The target is competence protein ComK from an unclassified Ammoniphilus.

Target sequence: MAAEPILVKDRGEATRLILFDEEKILPYTTHRFVNQLFQLFFLDLVSIQQYVQERISKKQLLPIPISPQQVIFPLRKQSHDELRTRGFLWVMHRQIDQVSSFRAKMNHSEIVLLNGQRILVPYTARFVQQQIRDSYYIEFCFQHTPLQFPQSLRPSLSGQAIAAAPTELQVELLRIAESIRKYASR

Starting nanobody, with both chains numbered sequentially: DVQLVESGGGLVQPGGSLRLSCAASGRTLSIYAVGWFRQAPGKAREFVVAISASGITKDAVSLEGRFTISRDNAKNTVYLQINSLRPEDTAVYYCASGRVFFRRLLQNPGAYSYWGQGTLVTVSS

Predicted structure:
């Protein structure tokens, strides 16, 4: 999974959602998408963020474990010269094939996903590699703590925090969340 | 070390109300889940109500919304408001805190690392 902020004419900021087998344009921001995803997985984000901060000693761009094998981490998405999109790019660490410097732009790198799709980001390859290492470390910590694993944690609309999403969008979000959960085997 | 101290228990008449307090020392409660559990004599401990670190509450459906949890971060204290008290609410009430990543686990006593010693609530005419 990767969720990329994009601009859509006459609509404003939207989400380009990249899944293993498909791509979708969602009519809302990556922030709204990820927030709803967290609710579908019943995350207590305050508890998780505090845990992550204690382990990797940073305050921003925190990797978020959503399951024992699935961690997503944010990167700023800057278009040319300014922040036209306000949302973050969100990438699942285990869906990244490689990261390489993008020679045509200073301090840029290209993320290549396992499905072959490419994402240009305004960070050095070294910086992105560190975010990936942090994500793998958090995955390890999350799997090896005395915390309860959500063995029966299927995404569910009974999460109650999705009151702002329309009914049709709620069903689609649940389908997307189930697709993301299936990537745990990767 | 984290220590939790419950207070506010006592004897009340049926239909009355009571407010229990859980004061913490050694760590702030604002970043932890806090749960209230109770145990009547000769019975298993049961879940009453909890509040997650993000402020989402969960209560036991069988208690019909008579139990409300709130948090005062400035006092590092969590409260349990009990309304419409019944004789079957007679129990020792325990406060517990822990790092709970998933809201589905708020009712699970195994999710909580620290427990108070309890405060007795007796409902009798």

Every structure here is modelled and every effect on binding is computed from such models, so read each as a prediction, not a measurement.

## Step 1: Phe102 to Arg

The replacement sits in CDR3 of the binder. Phe102 lies against a greasy patch of the target made by Leu43, Phe142, Pro150 and Leu153.

Let's talk about Phe102 to Arg. It is predicted to hurt binding to the target, and by a large margin. The working design keeps Phe102.

The model finds no placement of the variant that it trusts, so there are no new contacts to read. The likely reason is that a charged side chain is a poor match for a patch this oily.

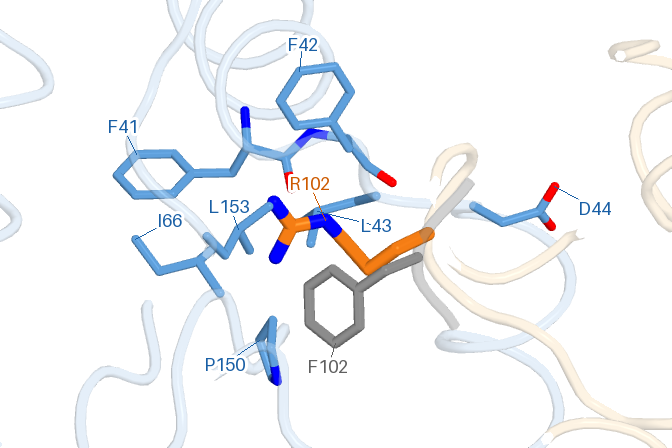
Phe102 to Arg on the earlier design's pose, with the old side chain in gray, the new one in orange and target residues including Phe42, Leu43, Pro150 and Leu153 in blue. Throughout, dashed lines are the polar contacts of just the one model drawn; the text follows the consensus of the predictions, so the two can differ.

## Step 2: Ser52 to Leu

Ser52 belongs to CDR2 of the binder. Its side chain hydrogen-bonds to Asp44, an acidic residue in a loop of the target.

Flag on Ser52 to Leu: possible affinity loss, and a large one in the prediction. Ser52 stays.

Here too the modelled interface is not reliable enough to list contacts for Leu52. A plausible reading is that leucine, bulkier than serine and unable to hydrogen-bond through its side chain, cannot replace what serine offers the acid.

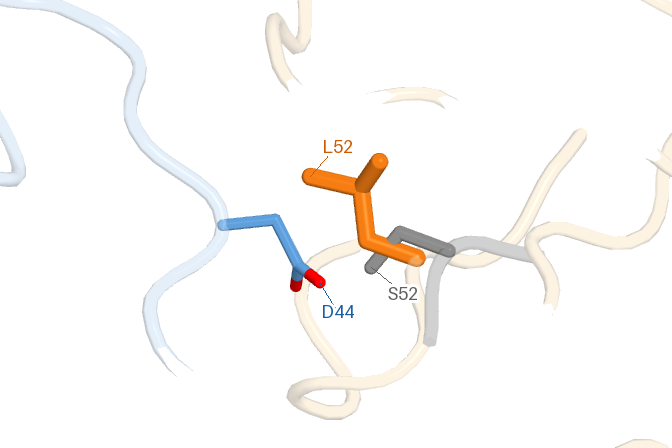
Ser52 to Leu, drawn with Asp44 of the target.

## Step 3: Ser54 to Asp

Ser54, also in CDR2, meets the same target acid twice: both its backbone and its side chain hydrogen-bond to Asp44. It also packs on the target's Val46.

Judged against the working design, the Ser54 to Asp variant's predicted hold on the target is far looser. Serine remains at 54.

No dependable pose emerges, so the fate of those contacts is unknown. Charge offers a simple explanation: the replacement would bring a second negative group up to Asp44, and like charges repel.

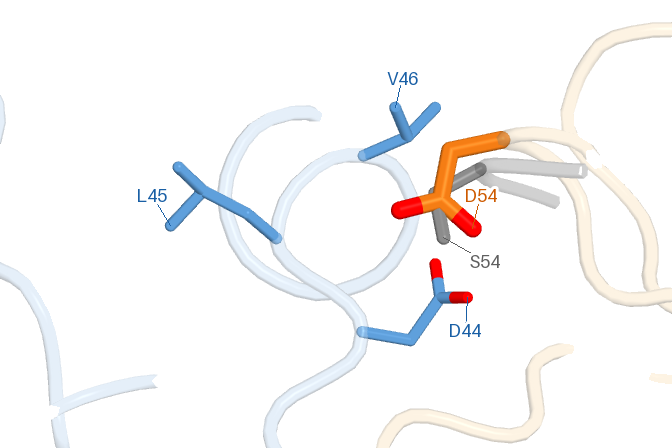
Ser54 to Asp laid onto the earlier design's pose, beside target residues Asp44, Leu45 and Val46.

## Step 4: Arg104 to Ile

Arg104 is in CDR3. It packs on the target's Phe42, and its side chain hydrogen-bonds to the backbone of the target's Ser152.

Arg104 to Ile is worth a look, because it is predicted to improve binding to the target. Ile104 enters the working design.

The new side chain still packs on Phe42 and now reaches Leu153 as well. The hydrogen bond to Ser152 goes, and the binder's Phe102 loses its contact with Phe142. Probably an uncharged, greasy side chain simply suits Phe42 and Leu153 better than arginine does.

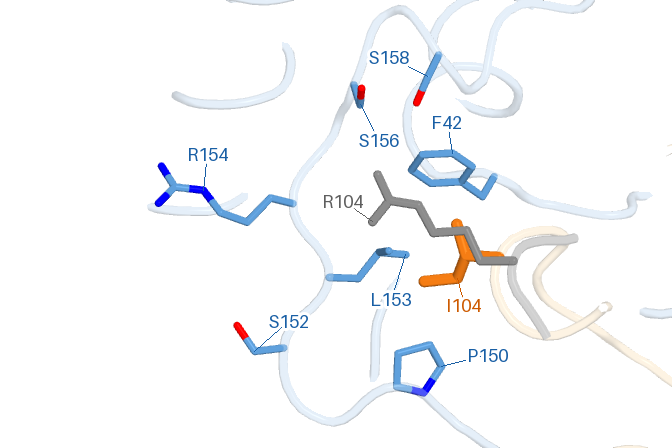
Arg104 to Ile, with target residues including Phe42, Pro150, Ser152 and Leu153.

## Step 5: Arg103 to Leu with Asn108 to Thr

Two CDR3 residues change together. Arg103 packs on the target's Phe42 and pairs with it backbone to backbone, while its side chain hydrogen-bonds to the backbones of Gln39, Leu43 and Gly159. Asn108 has no steady contact with the target.

Under Arg103 to Leu plus Asn108 to Thr, the predicted affinity of this binder moves downward. Neither replacement is kept.

Leu103 holds the backbone pairing and packs on Phe42 and Asp44, but all the side-chain hydrogen bonds are gone. Ile104 also loses Phe42. Thr108 is as idle as Asn108 was. The lost polar contacts at 103 may explain the drop, though the pair was not tested apart.

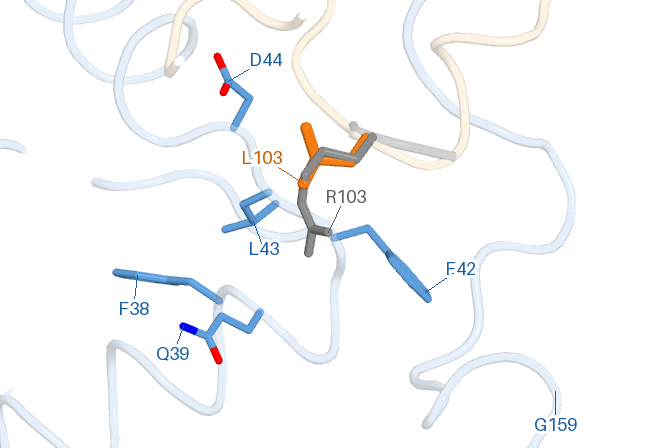
Arg103 to Leu, drawn with target residues including Gln39, Phe42, Leu43, Asp44 and Gly159.

## Step 6: Arg103 to Tyr

The same arginine changes again, this time alone. It still has its backbone pairing and packing with the target's Phe42, and its side-chain hydrogen bonds to the backbones of Gln39, Leu43 and Gly159.

Let's talk about Arg103 to Tyr. It is predicted to help binding to the target. Tyr103 joins the working design.

Tyrosine keeps the pairing with Phe42 and the hydrogen bond to the Gln39 backbone, and packs on both Phe42 and Leu43. Phe102 regains Phe142. The likely advantage is a side chain that does two jobs, with an aromatic ring for the greasy neighbors and a hydroxyl for the polar one.

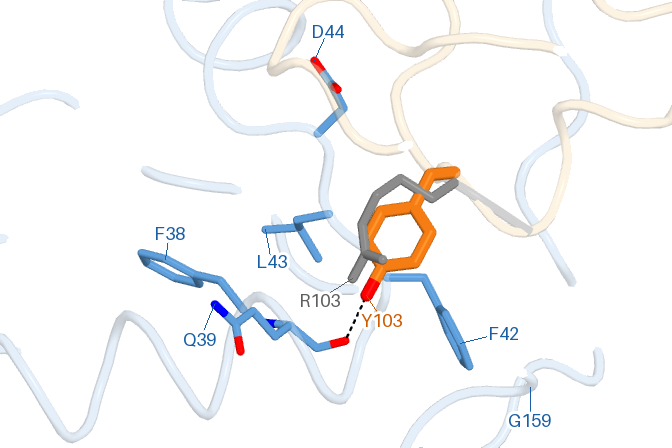
Arg103 to Tyr, alongside target residues including Gln39, Phe42, Leu43 and Gly159.

## Step 7: Phe101 to Leu

Phe101, in CDR3, pairs backbone to backbone with the target's Asp44. Its ring packs on Ser47, Ile48, Tyr51 and Phe142 of the target.

Flag on Phe101 to Leu: possible no-op for predicted affinity. The working design keeps Phe101.

Leu101 retains the backbone pairing and most of the packing, trading Phe142 for Leu147. Nearby, Val100, Ile104 and Asn108 gain contacts with Ser47, Pro150 and Gln148, while Arg99 loses Tyr51 and Phe102 loses Ile66. One greasy side chain stands in for another, which may be why little changes.

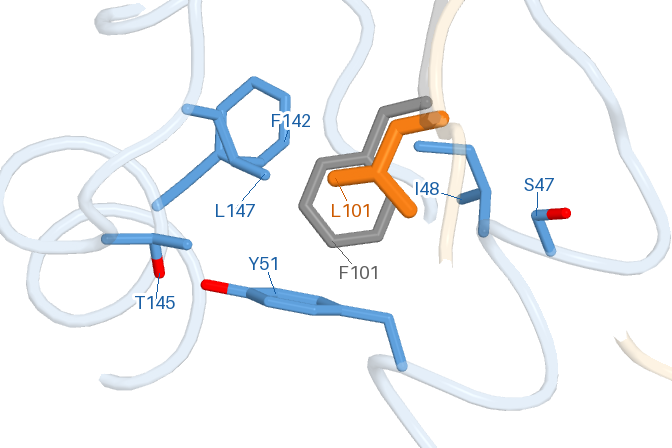
Phe101 to Leu, with target residues including Ser47, Ile48, Tyr51, Phe142 and Leu147.

## Step 8: Phe102 to Tyr

Back at position 102, phenylalanine now packs on the target's Leu43, Ile66, Phe142, Phe149 and Pro150.

Judged against the working design, the Phe102 to Tyr variant's predicted hold on the target is firmer. Tyr102 is carried forward.

The ring keeps Leu43, Phe142, Phe149 and Pro150 and adds Leu153. Its side chain also hydrogen-bonds to the backbone of Ile66. Val100 and Asn108 pick up hydrogen bonds to Ser47 and Gln148, although Arg99 now sits near the target's Arg55, a like charge. The inference is that tyrosine preserves the aromatic packing and satisfies a polar spot that phenylalanine cannot.

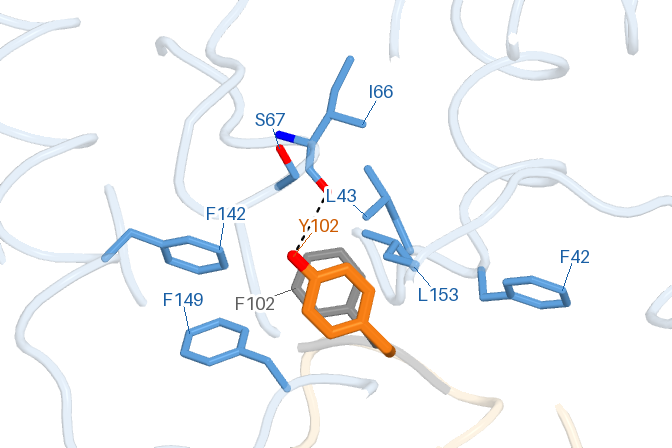
Phe102 to Tyr, shown with target residues including Leu43, Ile66, Phe142, Phe149 and Leu153.

## Step 9: Ile31 to Thr with Phe101 to Ile

Ile31, in CDR1, packs on the target's Gln50. Phe101, in CDR3, pairs with the backbone of Asp44 and packs on Ser47, Ile48, Tyr51, Phe142, Leu147 and Phe149.

Ile31 to Thr together with Phe101 to Ile is worth a look, because the pair is predicted to improve binding to the target. Both replacements are carried forward.

Thr31 touches Val46 as well as Gln50. Ile101 keeps its backbone pairing and the packing on Ser47, Ile48, Phe142 and Leu147, but gives up Tyr51 and Phe149. Arg99 is no longer crowded by the target's Arg55, and that relief of like charge may contribute. Which replacement matters more is unresolved.

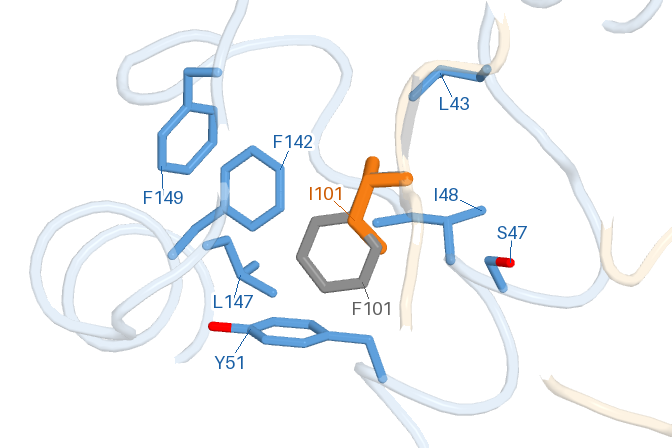
Phe101 to Ile, with target residues including Ser47, Ile48, Tyr51, Phe142, Leu147 and Phe149.

## Step 10: Ser52 to Thr with Tyr103 to Ser

Ser52 hydrogen-bonds to the target's Asp44 through its side chain. Tyr103 packs on Phe42 and Leu43, pairs with the Phe42 backbone, and reaches the Gln39 backbone with its side chain.

Under Ser52 to Thr plus Tyr103 to Ser, the predicted affinity of this binder moves sharply downward. Both positions stay as they were.

Thr52 keeps the hydrogen bond to Asp44. Ser103 keeps the backbone pairing and adds a side-chain hydrogen bond to the Phe42 backbone, but its packing is gone. Ile101 gains Tyr51, and Ala111 loses Gln148. The missing aromatic ring is the likelier culprit, though the two changes cannot be separated here.

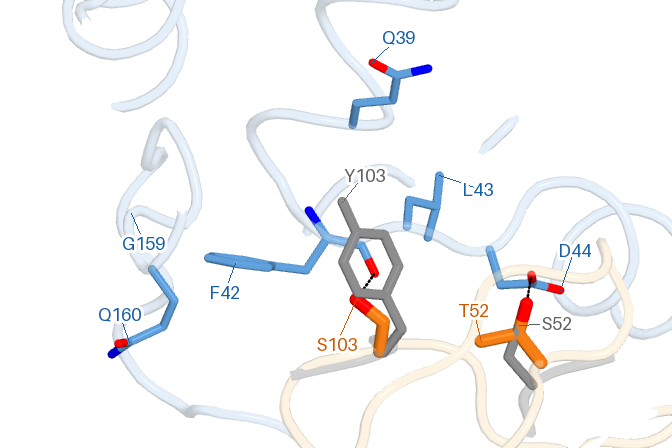
Tyr103 to Ser and Ser52 to Thr, with target residues including Gln39, Phe42, Leu43 and Asp44.

## Step 11: Tyr32 to Asn with Tyr103 to His

Tyr32, in CDR1, makes only marginal contact with the target's Glu54. Tyr103 has the same roles as before: packing on Phe42 and Leu43, pairing with the Phe42 backbone, and a side-chain hydrogen bond to the backbone of Gln39.

Let's talk about Tyr32 to Asn with Tyr103 to His. The pair is predicted to hurt binding to the target badly. Both tyrosines stay.

Asn32 has no steady contact. His103 keeps the pairing and Phe42, and gains packing and a hydrogen bond at Asp44, but loses Leu43 and Gln39. Thr31 loses Val46, and Ile101 swaps Ser47 and Leu147 for Tyr51 and Gln148. Histidine's smaller, more polar ring may suit the greasy side of this site less well, but the contacts do not fully account for so large a drop.

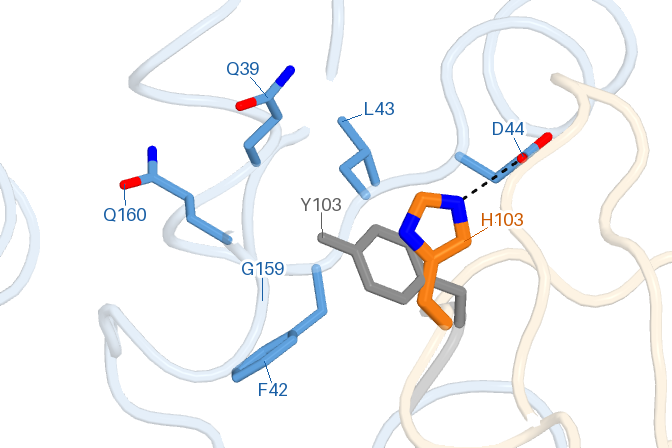
Tyr103 to His, with target residues including Gln39, Phe42, Leu43, Asp44 and Gly159.

## Step 12: Ser52 to Asn

CDR2 residue Ser52 still offers its side-chain hydrogen bond to the target's Asp44.

Flag on Ser52 to Asn: possible affinity loss, again large in the prediction. Serine is retained.

The model does not commit to an arrangement, so no contacts can be compared. Asparagine can hydrogen-bond too, so losing that ability is not the explanation. Its greater size is a possible cause, no more.

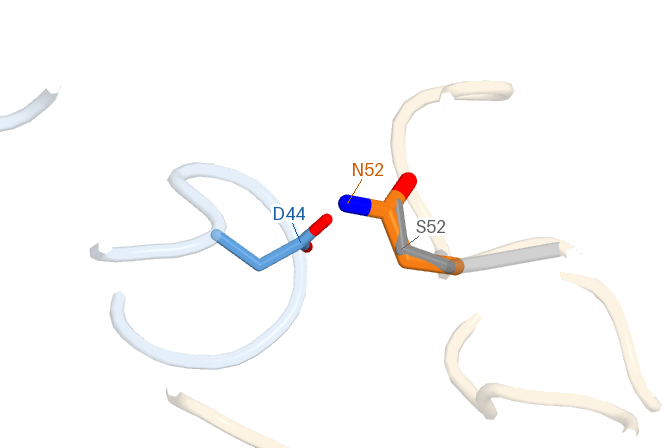
Ser52 to Asn laid onto the earlier design's pose, facing Asp44 of the target.

## Step 13: Leu105 to Val

Leu105, in CDR3, packs on a stretch of the target's loop: Gln148, Phe149 and Pro150.

Judged against the working design, the Leu105 to Val variant's predicted hold on the target is looser. Leu105 stays in place.

Val105 keeps no more than a faint touch on Gln148. Tyr102 loses Pro150 and Ala111 loses Gln148, while Ile101 gains Tyr51. Valine is just as greasy but shorter, so reach is the probable difference.

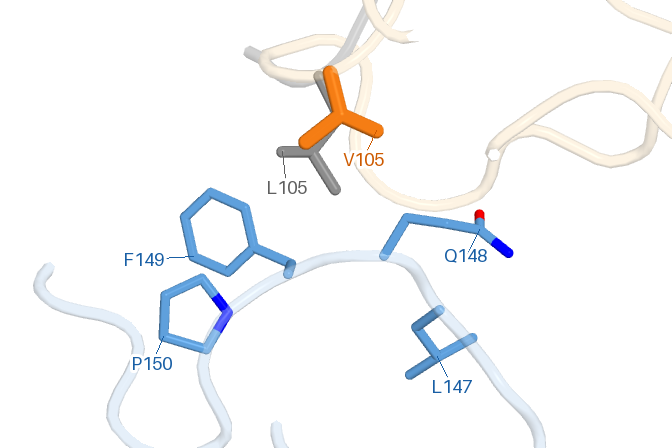
Leu105 to Val, with target residues Leu147, Gln148, Phe149 and Pro150.

## Step 14: Ala53 to Ser

Ala53 lies between the two CDR2 serines and packs its small side chain on the target's Val46.

Ala53 to Ser is worth a look, because it is predicted to impair binding to the target severely. Alanine remains.

With no trustworthy pose for the variant, the contacts cannot explain the size of the fall. The replacement adds only a hydroxyl, and a polar group facing greasy Val46 may be unwelcome.

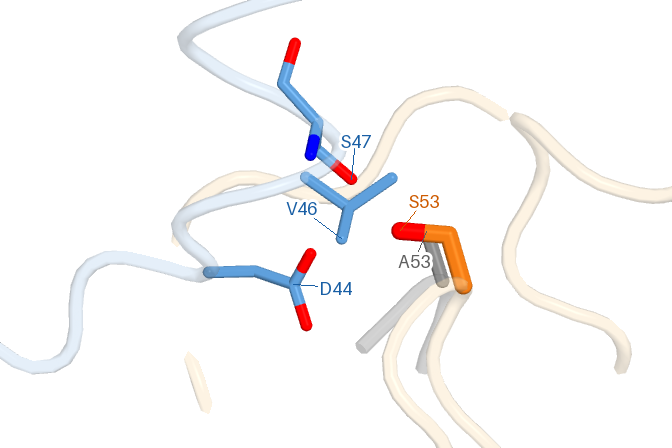
Ala53 to Ser laid onto the earlier design's pose, near target residues Asp44, Val46 and Ser47.

## Step 15: Ser54 to Thr

Ser54 still makes its backbone and side-chain hydrogen bonds to the target's Asp44 and packs on Val46.

Under Ser54 to Thr, the predicted affinity of this binder moves far downward. Ser54 is kept.

Once more, the variant's pose is too uncertain to interpret. Threonine keeps the hydroxyl and carries no charge, so its added bulk is the simplest suspect.

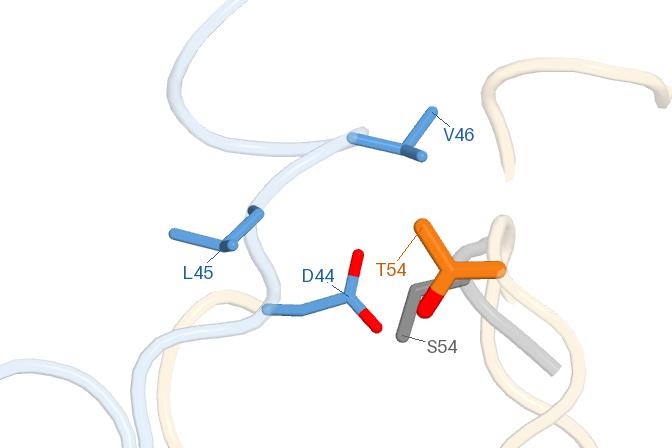
Ser54 to Thr laid onto the earlier design's pose, with target residues Asp44, Leu45 and Val46.

## Step 16: Tyr102 to His with Gly110 to Phe

Tyr102 packs on the target's Leu43, Phe142, Phe149, Pro150 and Leu153, and its side chain hydrogen-bonds to the Ile66 backbone. Gly110, also in CDR3, just grazes Gln148.

Let's talk about Tyr102 to His with Gly110 to Phe. Together they are predicted to hurt binding to the target by a wide margin. Neither is adopted.

His102 loses Leu153 and moves its hydrogen bond from the Ile66 backbone to that of Gln148. Phe110 makes only slight contact with Leu147. Ile101 trades Ser47 and Leu147 for Tyr51, and Ala111 loses Gln148. Histidine's more polar ring may fit this oily patch poorly, but the added bulk at 110 could equally be to blame.

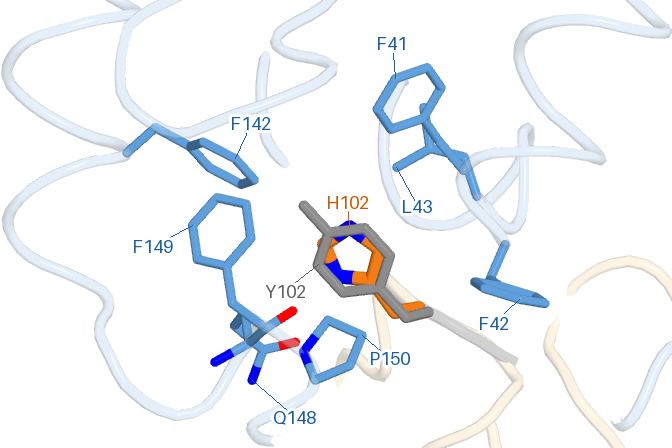
Tyr102 to His, with target residues including Leu43, Phe142, Gln148, Phe149 and Pro150.

## Step 17: Tyr102 to Trp

Tyr102 is replaced alone, starting from the same broad packing and the same hydrogen bond to the target's Ile66 backbone.

Flag on Tyr102 to Trp: possible affinity loss in the prediction. The working design keeps Tyr102.

Trp102 holds all the earlier packing and adds Phe42, yet the hydrogen bond to Ile66 disappears. Ile101 gains Tyr51, and Ala111 exchanges its packing on Gln148 for a backbone hydrogen bond. More aromatic surface apparently does not make up for the lost polar contact.

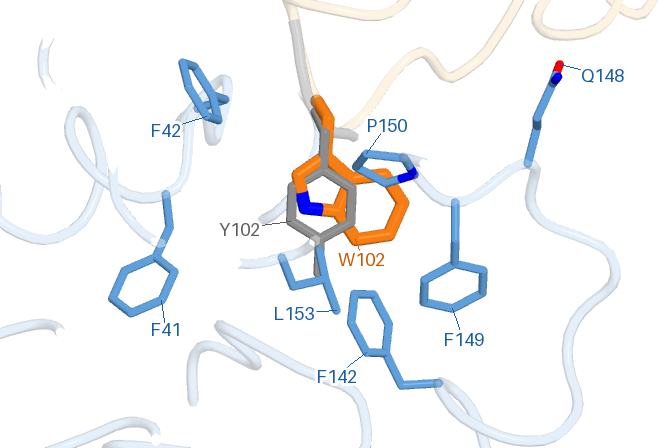
Tyr102 to Trp, with target residues including Phe42, Phe142, Phe149, Pro150 and Leu153.

## The final design

The best design overall is the one formed at step 9. It differs from the start by Ile31 to Thr, Phe101 to Ile, Phe102 to Tyr, Arg103 to Tyr and Arg104 to Ile, and its predicted binding is far better than the starting design's.

Final sequence: DVQLVESGGGLVQPGGSLRLSCAASGRTLSTYAVGWFRQAPGKAREFVVAISASGITKDAVSLEGRFTISRDNAKNTVYLQINSLRPEDTAVYYCASGRVIYYILLQNPGAYSYWGQGTLVTVSS

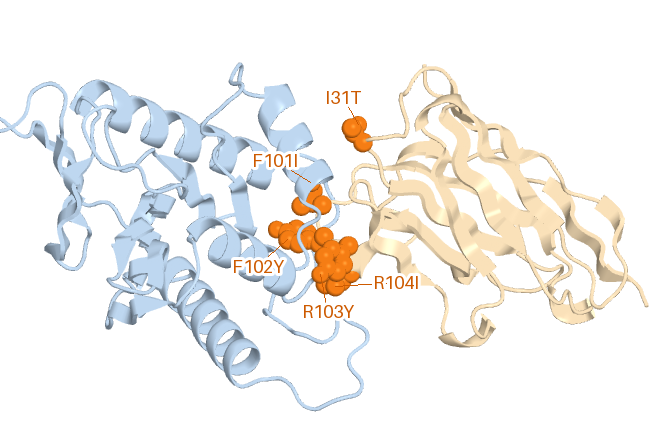
The whole final complex, with the target in pale blue, the binder in pale orange and the changed side chains as orange spheres.

## What this target wants from a binder

The predictions favor a CDR3 that is greasy and aromatic, with hydroxyls in the right places. Position 102 wants tyrosine, whose ring fills the patch around Leu43, Phe142 and Pro150 while its side chain bonds to the Ile66 backbone. Phenylalanine and tryptophan do less well, and arginine does very badly. Position 103 also favors tyrosine, against Phe42 and Leu43; leucine, serine and histidine all fell short, though each was tried alongside another change.

Position 104 prefers isoleucine to arginine beside Phe42. Position 105 wants leucine's length to reach Gln148, Phe149 and Pro150. Position 101 accepts different greasy side chains; isoleucine arrived with Thr31, so the merit of each is unsettled.

CDR2 looks far less forgiving. Small residues belong there: Ser52 and Ser54 to hydrogen-bond with Asp44, and Ala53 to sit on Val46. Avoid extra bulk at 52 and 54, negative charge at 54, and even a hydroxyl at 53. Threonine at 52 keeps its hydrogen bond, but was tested only alongside the loss of Tyr103, so it remains an open question.